Engineer: What surface of the target does this nanobody cover?

Analyst: It lies across a set of beta strands and their adjoining loops on a YopX protein domain-containing protein from Flavobacteriales. Every structure and every change in binding here is a prediction, not a measurement.

Engineer: The target sequence is: MTVEDLVGSYSVQGSNQEEDNSISYHGILTLSLDENNRIIAQWIIGDQLQNGTGFYKDQILVINFNYEGEDQKIYKGVAVYRCISKDQLDGFWSEKHGNTLYLGIEYCERIDRTEFLH

The starting binder is: DVQLVESGGGLVQPGGSLRLSCAASGFTDSILIMGWFRQAPGKEREFIGAIRVKTGKTWYAYSEKGRFTISRDNSKNTLYLQMNSLRPEDTAVYYCAAFEIDPETNRLTIYWGQGTLVTVSS

Here is the predicted structure of the unmutated complex.
Amino acid sequence: MTVEDLVGSYSVQGSNQEEDNSISYHGILTLSLDENNRIIAQWIIGDQLQNGTGFYKDQILVINFNYEGEDQKIYKGVAVYRCISKDQLDGFWSEKHGNTLYLGIEYCERIDRTEFLH
Amino acid sequence: DVQLVESGGGLVQPGGSLRLSCAASGFTDSILIMGWFRQAPGKEREFIGAIRVKTGKTWYAYSEKGRFTISRDNSKNTLYLQMNSLRPEDTAVYYCAAFEIDPETNRLTIYWGQGTLVTVSS
Repeated sequence: MTVEDLVGSYSVQGSNQEEDNSISYHGILTLSLDENNRIIAQWIIGDQLQNGTGFYKDQILVINFNYEGEDQKIYKGVAVYRCISKDQLDGFWSEKHGNTLYLGIEYCERIDRTEFLH
Repeated sequence: DVQLVESGGGLVQPGGSLRLSCAASGFTDSILIMGWFRQAPGKEREFIGAIRVKTGKTWYAYSEKGRFTISRDNSKNTLYLQMNSLRPEDTAVYYCAAFEIDPETNRLTIYWGQGTLVTVSS
């Protein structure tokens, strides 16, 4: 599996940096490559847009992310995904201002079919 | 229920322009983001861009290189995609999407339109 195989959009479900890893947010992650084959990541999580850059090696995807909070300050963190396949990414993350005792989790699944809306 | 209906697709020559519309009905305050995707035959669905409903902030997939513009008419609940300098590789079914977060369960629901076909060919 190569970095090019990761390009595309994924549905995202995850939890915040809390003891309970119950799913608490959903969104979309889009992965693309820049002109040097570096990973560009963009998330839509709830009502927030998040950006990141990163790299891929040996089934591990690492992304430095940032977003603008409601207070208009920039928040930063790191997300790490184990790439189970090109269609499934299992990850965890930590942001600078989060609870340092816990990691957030993220499960990502590729969006590649049309289904009925319910 | 939220319903999305795309329109404006058709046949256009390379270098041409096209404006897609997405009419939304049943829109609620829980719809926070709307966006555009496309899917070419034999390829995976590709994100184009999105708009944050509350602020109007837009955001585009890195690969779009500035040829597409997203806008929204709040008074008509209509999302637009302006496409310029079209190329054959832009041929795809274009989908409108709305992202709803249930305030009680925090679940994401993605509403999709049926799509509108854009064909770029000389």

Numbering runs sequentially along each chain, not by an antibody scheme. The first round changes the binder's isoleucine 33 to tryptophan, in CDR1. Ile33 rests against target Asp47. Does the mutation strengthen binding?

Analyst: Yes, it is predicted to strengthen binding, and this becomes the incumbent, the design that further mutations build on. Trp33 lies against target Ile44 and Gly46 and hydrogen-bonds to the Gly46 backbone. Glycine leaves the main chain accessible, which probably suits a broad ring carrying an NH donor.

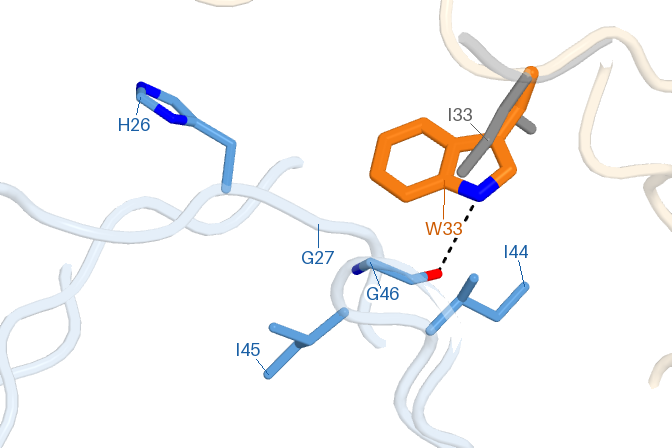
Isoleucine 33 to tryptophan, with the old binder overlaid on the new pose, the old side chain gray, the new one orange, and target residues including Ile44 and Gly46 blue. Here and below, any dashes link polar atoms that lie close in one sampled model; a bond that most other predictions lack is treated as absent in the text.

Engineer: Next come tryptophan 59 to asparagine in CDR2 and arginine 107 to leucine in CDR3. Trp59 covers target Ile44 and Leu49, while Arg107 grazes target His26. What is the effect on affinity?

Analyst: There is no discernible effect on predicted affinity, so the incumbent stays. Asn59 keeps Leu49 but loses Ile44, and Leu107 settles against His26. The loss and gain may offset each other.

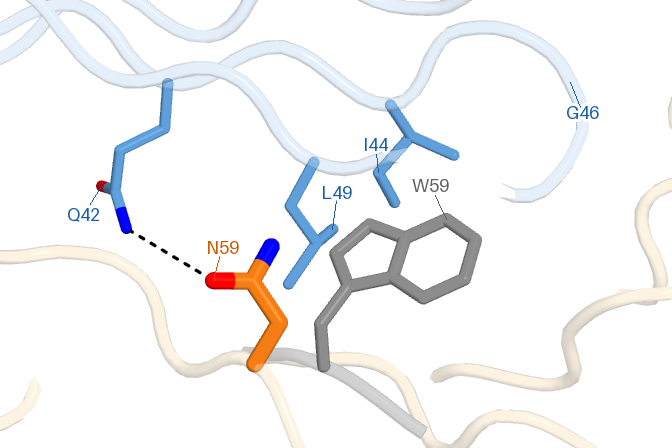
Tryptophan 59 to asparagine, beside target Ile44 and Leu49.

Engineer: Take tryptophan 33 to phenylalanine with arginine 107 to histidine. Trp33 meets target Ile44 and Gly46, and Arg107 just reaches target His26. Is this variant worse at binding than the incumbent?

Analyst: Yes, far worse in the prediction. Phe33 keeps both neighbours but cannot donate the hydrogen bond to Gly46, and His107 only brushes target Gln13 and His26. The missing bond is a plausible cause, though the two mutations are not separated.

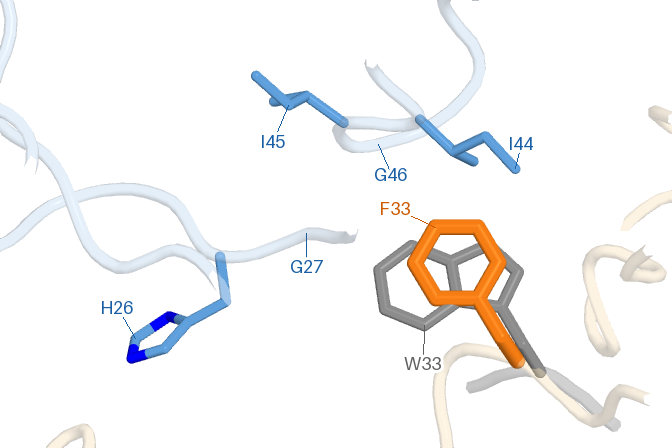
Tryptophan 33 to phenylalanine, near target Ile44 and Gly46.

Engineer: Now leucine 32 to glutamate in CDR1, and leucine 108 to methionine in CDR3. Leu32 has no lasting target contact, and Leu108 sits on target Ser11. Do they make the binder less effective?

Analyst: No, it is predicted to be more effective, and both carry forward. Glu32 skims target Gly46, and Met108 lies on target His26. Binder Trp33 adds target Ile28 and Ile45, although binder Tyr60 loses its backbone hydrogen bond to target Gln42. Glutamate may suit an exposed position, and flexible methionine may let the surfaces settle together, but neither can take sole credit.

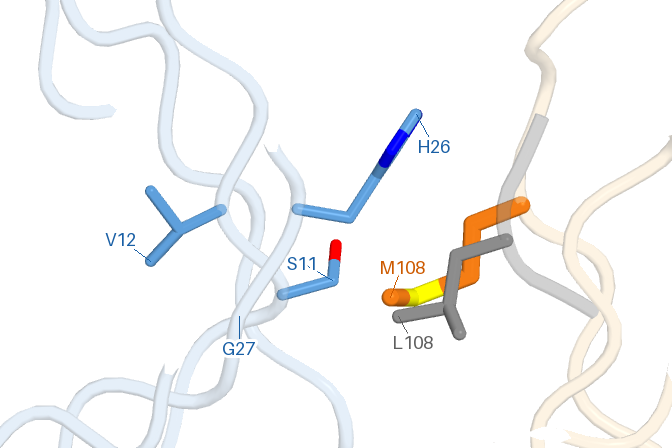
Leucine 108 to methionine, with target Ser11 and His26.

Engineer: In CDR2, Thr55 touches and hydrogen-bonds to target Asp47. In CDR3, Phe99 leans on target Ile28 and Ile111. Weaker or stronger with threonine 55 to serine and phenylalanine 99 to glutamate?

Analyst: Much weaker, as modelled. Ser55 keeps only the hydrogen bond, and Glu99 leaves both isoleucines to bond with target Ser11. Binder Trp33 also loses its bond to target Gly46. A charged group probably replaces hydrophobic packing poorly, though the serine may contribute.

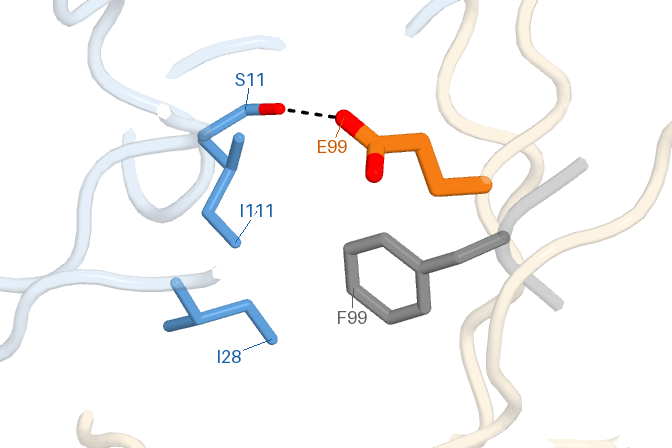
Phenylalanine 99 to glutamate, among target Ser11, Ile28 and Ile111.

Engineer: Is complex formation favoured or disfavoured by arginine 52 to tyrosine with phenylalanine 99 to tryptophan? Arg52, in CDR2, lies along target Gly46 and Asp47 and salt-bridges the latter. Phe99 touches target Ile28 and Ile111.

Analyst: Neither; predicted formation is about the same, and the incumbent stays. Both new rings keep the old packing partners. The salt bridge goes, as does binder Thr55's hydrogen bond to Asp47, while binder Lys57 gains contact there. Preserved packing may be enough to compensate.

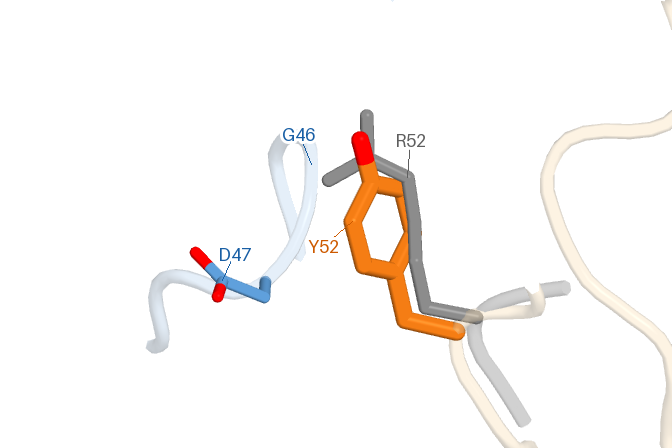
Arginine 52 to tyrosine, beside target Gly46 and Asp47.

Engineer: Ile101, in CDR3, rests on target His26. Does isoleucine 101 to glutamine strengthen binding?

Analyst: No, computed binding gets far weaker. Gln101 still touches His26 and even hydrogen-bonds to it, but binder Trp33 loses target Ile28 and Ile45, and binder Glu44 loses its salt bridge to target Lys86. The new bond may not repay the cost of stripping water from an amide.

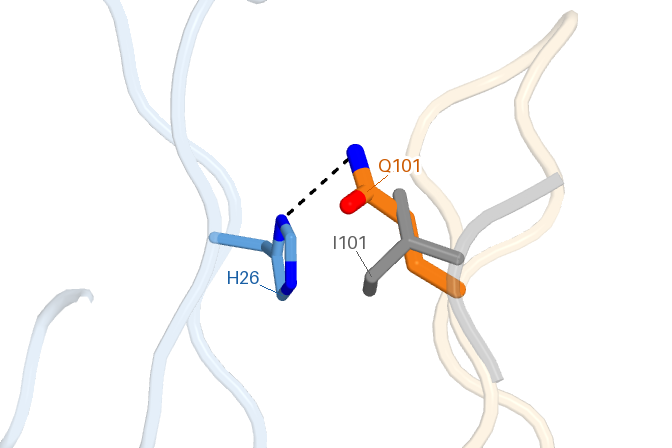
Isoleucine 101 to glutamine, next to target His26.

Engineer: Evaluate threonine 55 to lysine together with isoleucine 110 to methionine. Thr55 bonds to target Asp47, and Ile110, in CDR3, contacts target Ile111.

Analyst: Predicted affinity decreases sharply. Despite its complementary charge, Lys55 finds no stable partner, while Met110 keeps Ile111. The binder shifts, and its Trp33 comes away from target Gly27, Ile28 and Ile45. Lysine may be too long to replace threonine's close contact, but either mutation could drive the shift.

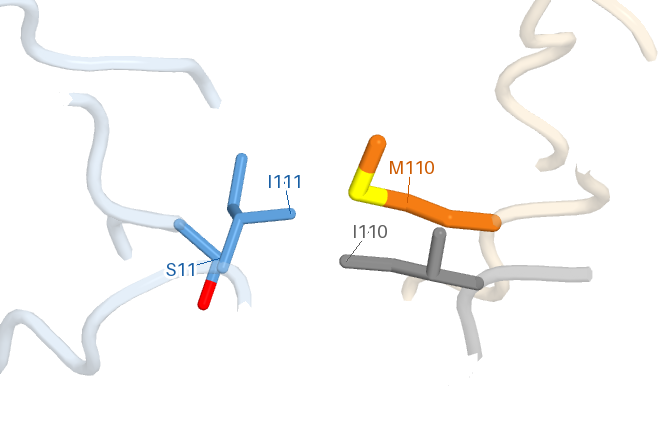
Isoleucine 110 to methionine, with target Ser11 and Ile111.

Engineer: Trp33 spans target Gly27, Ile28, Ile44 and Ile45 and bonds to Gly46, while Phe99 meets target Ile28 and Ile111. Is a variant with tryptophan 33 to glutamine and phenylalanine 99 to tryptophan worse than the incumbent?

Analyst: Yes, it is expected to bind far worse. Gln33 hardly reaches Ile44 and Gly46, and Trp99 holds only Ile28. Since Trp99 is tolerated alongside Tyr52, suspicion falls on the loss of the ring at 33.

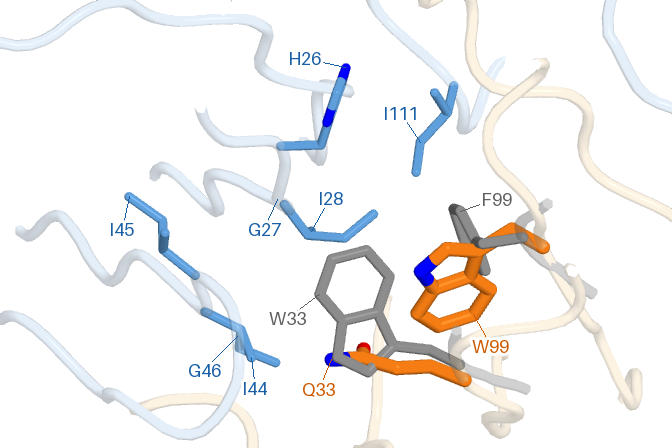
Tryptophan 33 to glutamine and phenylalanine 99 to tryptophan, with target Ile28, Ile44, Gly46 and Ile111.

Engineer: Met108 lies against target His26. Does methionine 108 to serine render the binder less effective?

Analyst: Yes, much less effective, by prediction. Ser108 makes only glancing contact with target Ser11 and Gln13, and binder Phe99 loses target Ile111. Serine is probably too short and polar to fill this space.

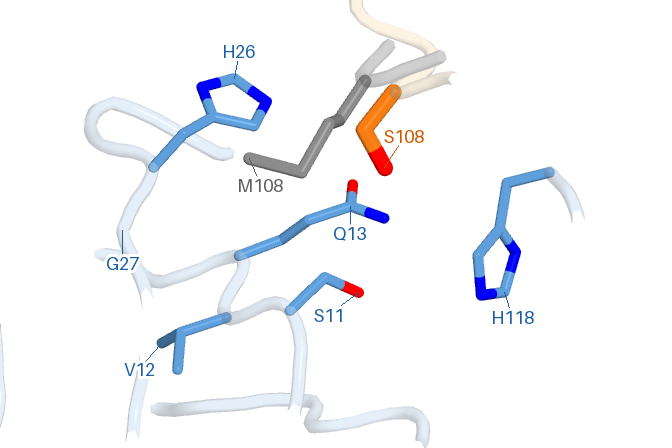
Methionine 108 to serine, near target Ser11, Gln13 and His26.

Engineer: This round pairs tryptophan 33 to asparagine with tryptophan 59 to asparagine. Trp33 covers the target patch around Ile28, Ile44 and Gly46, and Trp59 covers target Ile44, Asp47 and Leu49. Weaker or stronger?

Analyst: Far weaker in the model. Asn33 merely grazes Gly46, and Asn59 retains only Ile44. Removing both rings likely leaves the hydrophobic surface poorly covered. Asn59's tolerance in an earlier pairing points toward position 33 without isolating it.

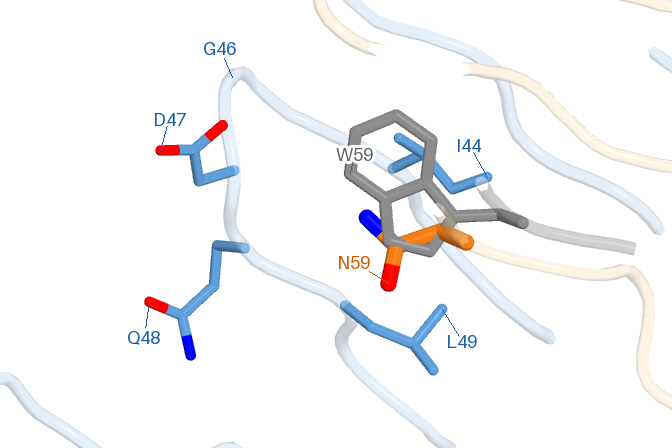
Tryptophan 59 to asparagine, with target Ile44, Asp47 and Leu49.

Engineer: Thr55 both touches and hydrogen-bonds to target Asp47. Is complex formation favoured or disfavoured by threonine 55 to tyrosine?

Analyst: Disfavoured, according to the prediction. Tyr55 touches Asp47 without the hydrogen bond, and binder Trp33 loses target Ile28. Tyrosine's hydroxyl probably sits too far out to stand in for threonine's.

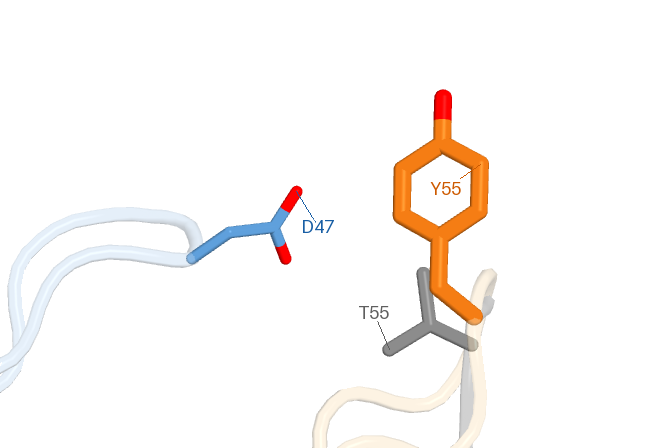
Threonine 55 to tyrosine, beside target Asp47.

Engineer: Staying in CDR2, do valine 53 to leucine and threonine 55 to serine strengthen binding? Val53 has no consistent target partner, and Thr55 holds target Asp47.

Analyst: No, modelled binding gets weaker. Leu53 finds no partner either. Ser55 keeps the hydrogen bond but loses the packing, and binder Met108 leaves target His26. Threonine's methyl group may matter, although Leu53 could also disturb the loop.

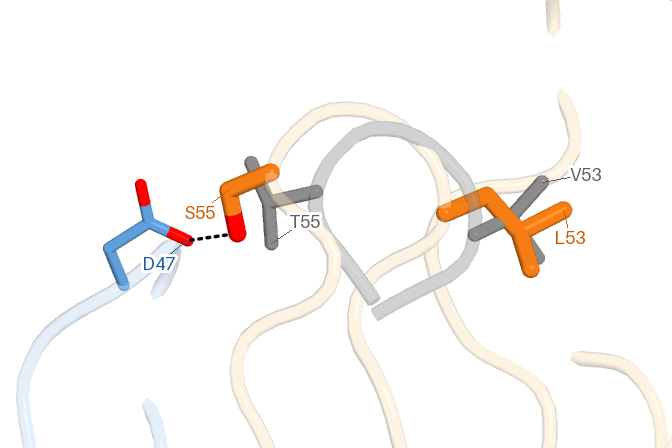
Threonine 55 to serine and valine 53 to leucine, with target Asp47.

Engineer: Evaluate alanine 50 to valine, in CDR2, with isoleucine 110 to threonine. Ala50 makes no sustained target contact, and Ile110 rests on target Ile111.

Analyst: Predicted affinity increases, and both mutations join the incumbent. Val50 lightly touches target Ile28 and Ile44, while Thr110 only brushes Ile111. Binder Arg107 gains a salt bridge to target Glu109. Binder Glu44 loses its bridge to target Lys86 but also escapes the like charge of target Asp112. The benefit may come from this wider adjustment, since the mutated residues' own contacts explain little.

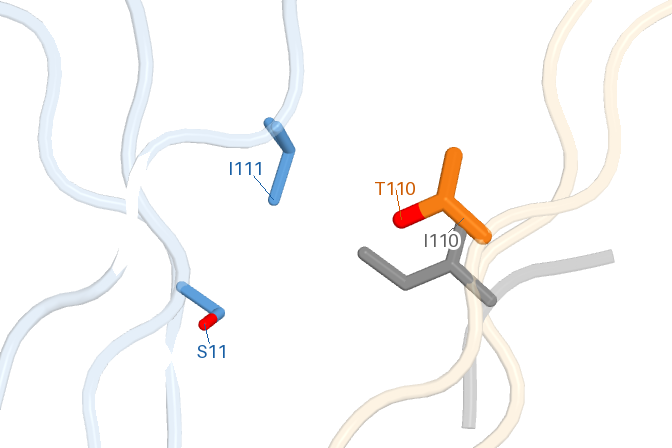
Isoleucine 110 to threonine, near target Ser11 and Ile111.

Engineer: In this incumbent, Glu32 has no firm contact, while Trp33 covers target Gly27, Ile28 and Ile44 and bonds to Gly46. Is binding worse with glutamate 32 to leucine and tryptophan 33 to asparagine?

Analyst: Yes, it is computed to be far worse. Neither new residue holds on to the target, and binder Asn106 loses target His26. Losing the indole is the likely cause, in line with the other replacements of Trp33.

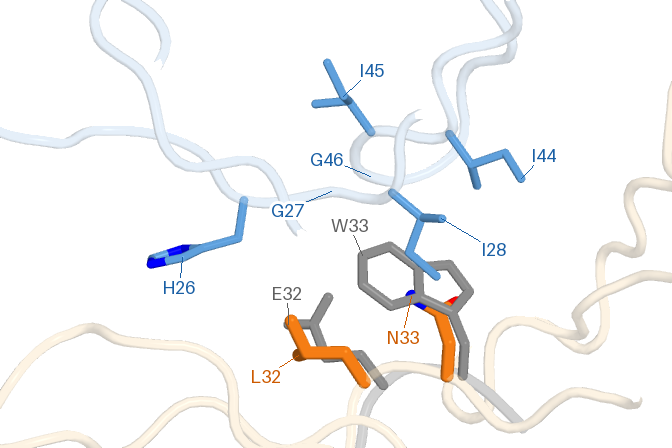
Tryptophan 33 to asparagine and glutamate 32 to leucine, with target Gly27, Ile28, Ile44 and Gly46.

Engineer: Ile101 still sits against target His26. Does isoleucine 101 to phenylalanine make the binder less effective?

Analyst: No, it is predicted to be about equally effective, so the incumbent stays. Phe101 keeps the His26 contact, while binder Asn106 loses its own. Set beside the glutamine result, this suggests that nonpolar character matters more here than exact shape.

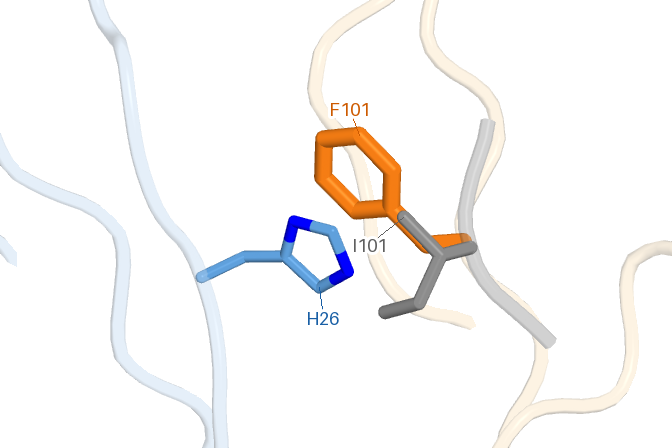
Isoleucine 101 to phenylalanine, next to target His26.

Engineer: Weaker or stronger with glutamate 32 to isoleucine and methionine 108 to leucine? Glu32 has no regular partner, and Met108 now rests on target Ser11.

Analyst: Much weaker, as predicted. Ile32 grazes target Asp47, and Leu108 lies on target His26 and Gly27. The binder repositions, with its Trp33 moving from target Gly27 and Ile28 to Asp47 and Leu49. Glu32 and Met108 may together help keep that ring seated, but their shares remain unclear.

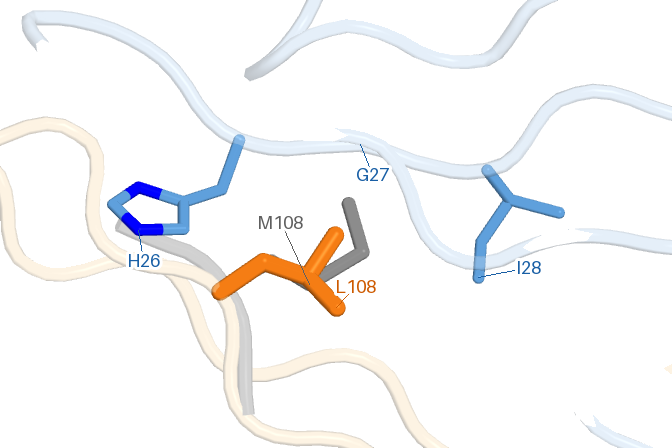
Methionine 108 to leucine, with the old binder overlaid on the new pose, near target His26, Gly27 and Ile28.

Engineer: Phe99 contacts target Ile28 and Ile111. Is complex formation favoured or disfavoured by phenylalanine 99 to glutamate alone?

Analyst: Strongly disfavoured in the model. Glu99 again trades the isoleucines for a hydrogen bond to target Ser11, and binder Trp33 again loses its bond to target Gly46. This mutation is damaging by itself, probably because it puts a charge against a hydrophobic patch.

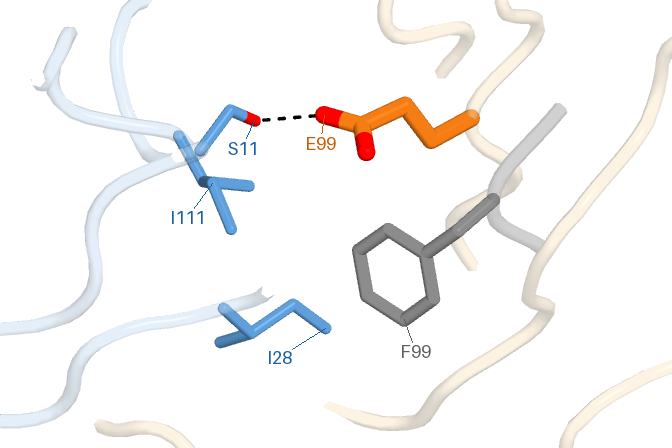
Phenylalanine 99 to glutamate, with target Ser11, Ile28 and Ile111.

Engineer: Which design comes out best overall?

Analyst: The one combining leucine 32 to glutamate, isoleucine 33 to tryptophan, alanine 50 to valine, leucine 108 to methionine and isoleucine 110 to threonine. It is predicted to bind far better than the start, and its interface is modelled with confidence.

Its sequence is: DVQLVESGGGLVQPGGSLRLSCAASGFTDSIEWMGWFRQAPGKEREFIGVIRVKTGKTWYAYSEKGRFTISRDNSKNTLYLQMNSLRPEDTAVYYCAAFEIDPETNRMTTYWGQGTLVTVSS

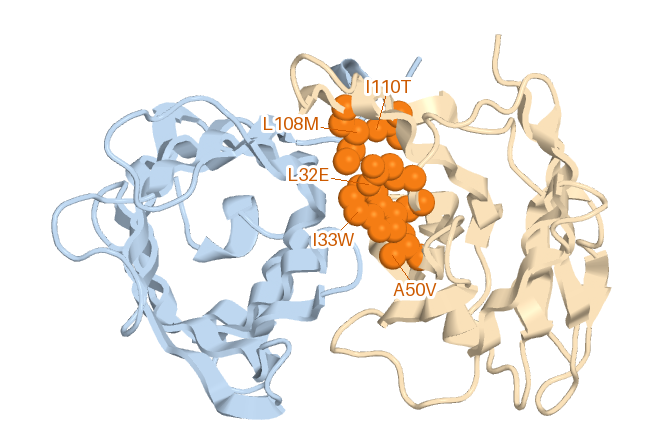
The whole final complex, with the target pale blue, the binder pale orange and the side chains that differ from the start as orange spheres.

Engineer: What does this target want from a binder?

Analyst: The predictions favour aromatic cover for its isoleucines and glycines. Binder Trp33 appears central, lying over target Gly27, Ile28 and Ile44 while bonding to the Gly46 backbone. Every variant that replaces it fares far worse, though each carries a second mutation. Binder position 99 suits an aromatic ring against target Ile28 and Ile111, 101 a nonpolar side chain against target His26, and 108 methionine, paired with glutamate at 32. Val50 and Thr110 are likewise favoured as a pair.

Around target Asp47, the models prefer threonine at binder position 55, which supplies both packing and a hydrogen bond. Binder Arg52 and Trp59 also contact this region, but each can be replaced in one pairing with little predicted change. The predictions argue against small polar residues at 33 or 108, glutamate at 99, glutamine at 101 and long side chains at 55. On this surface, a new hydrogen bond is not expected to make up for lost hydrophobic packing.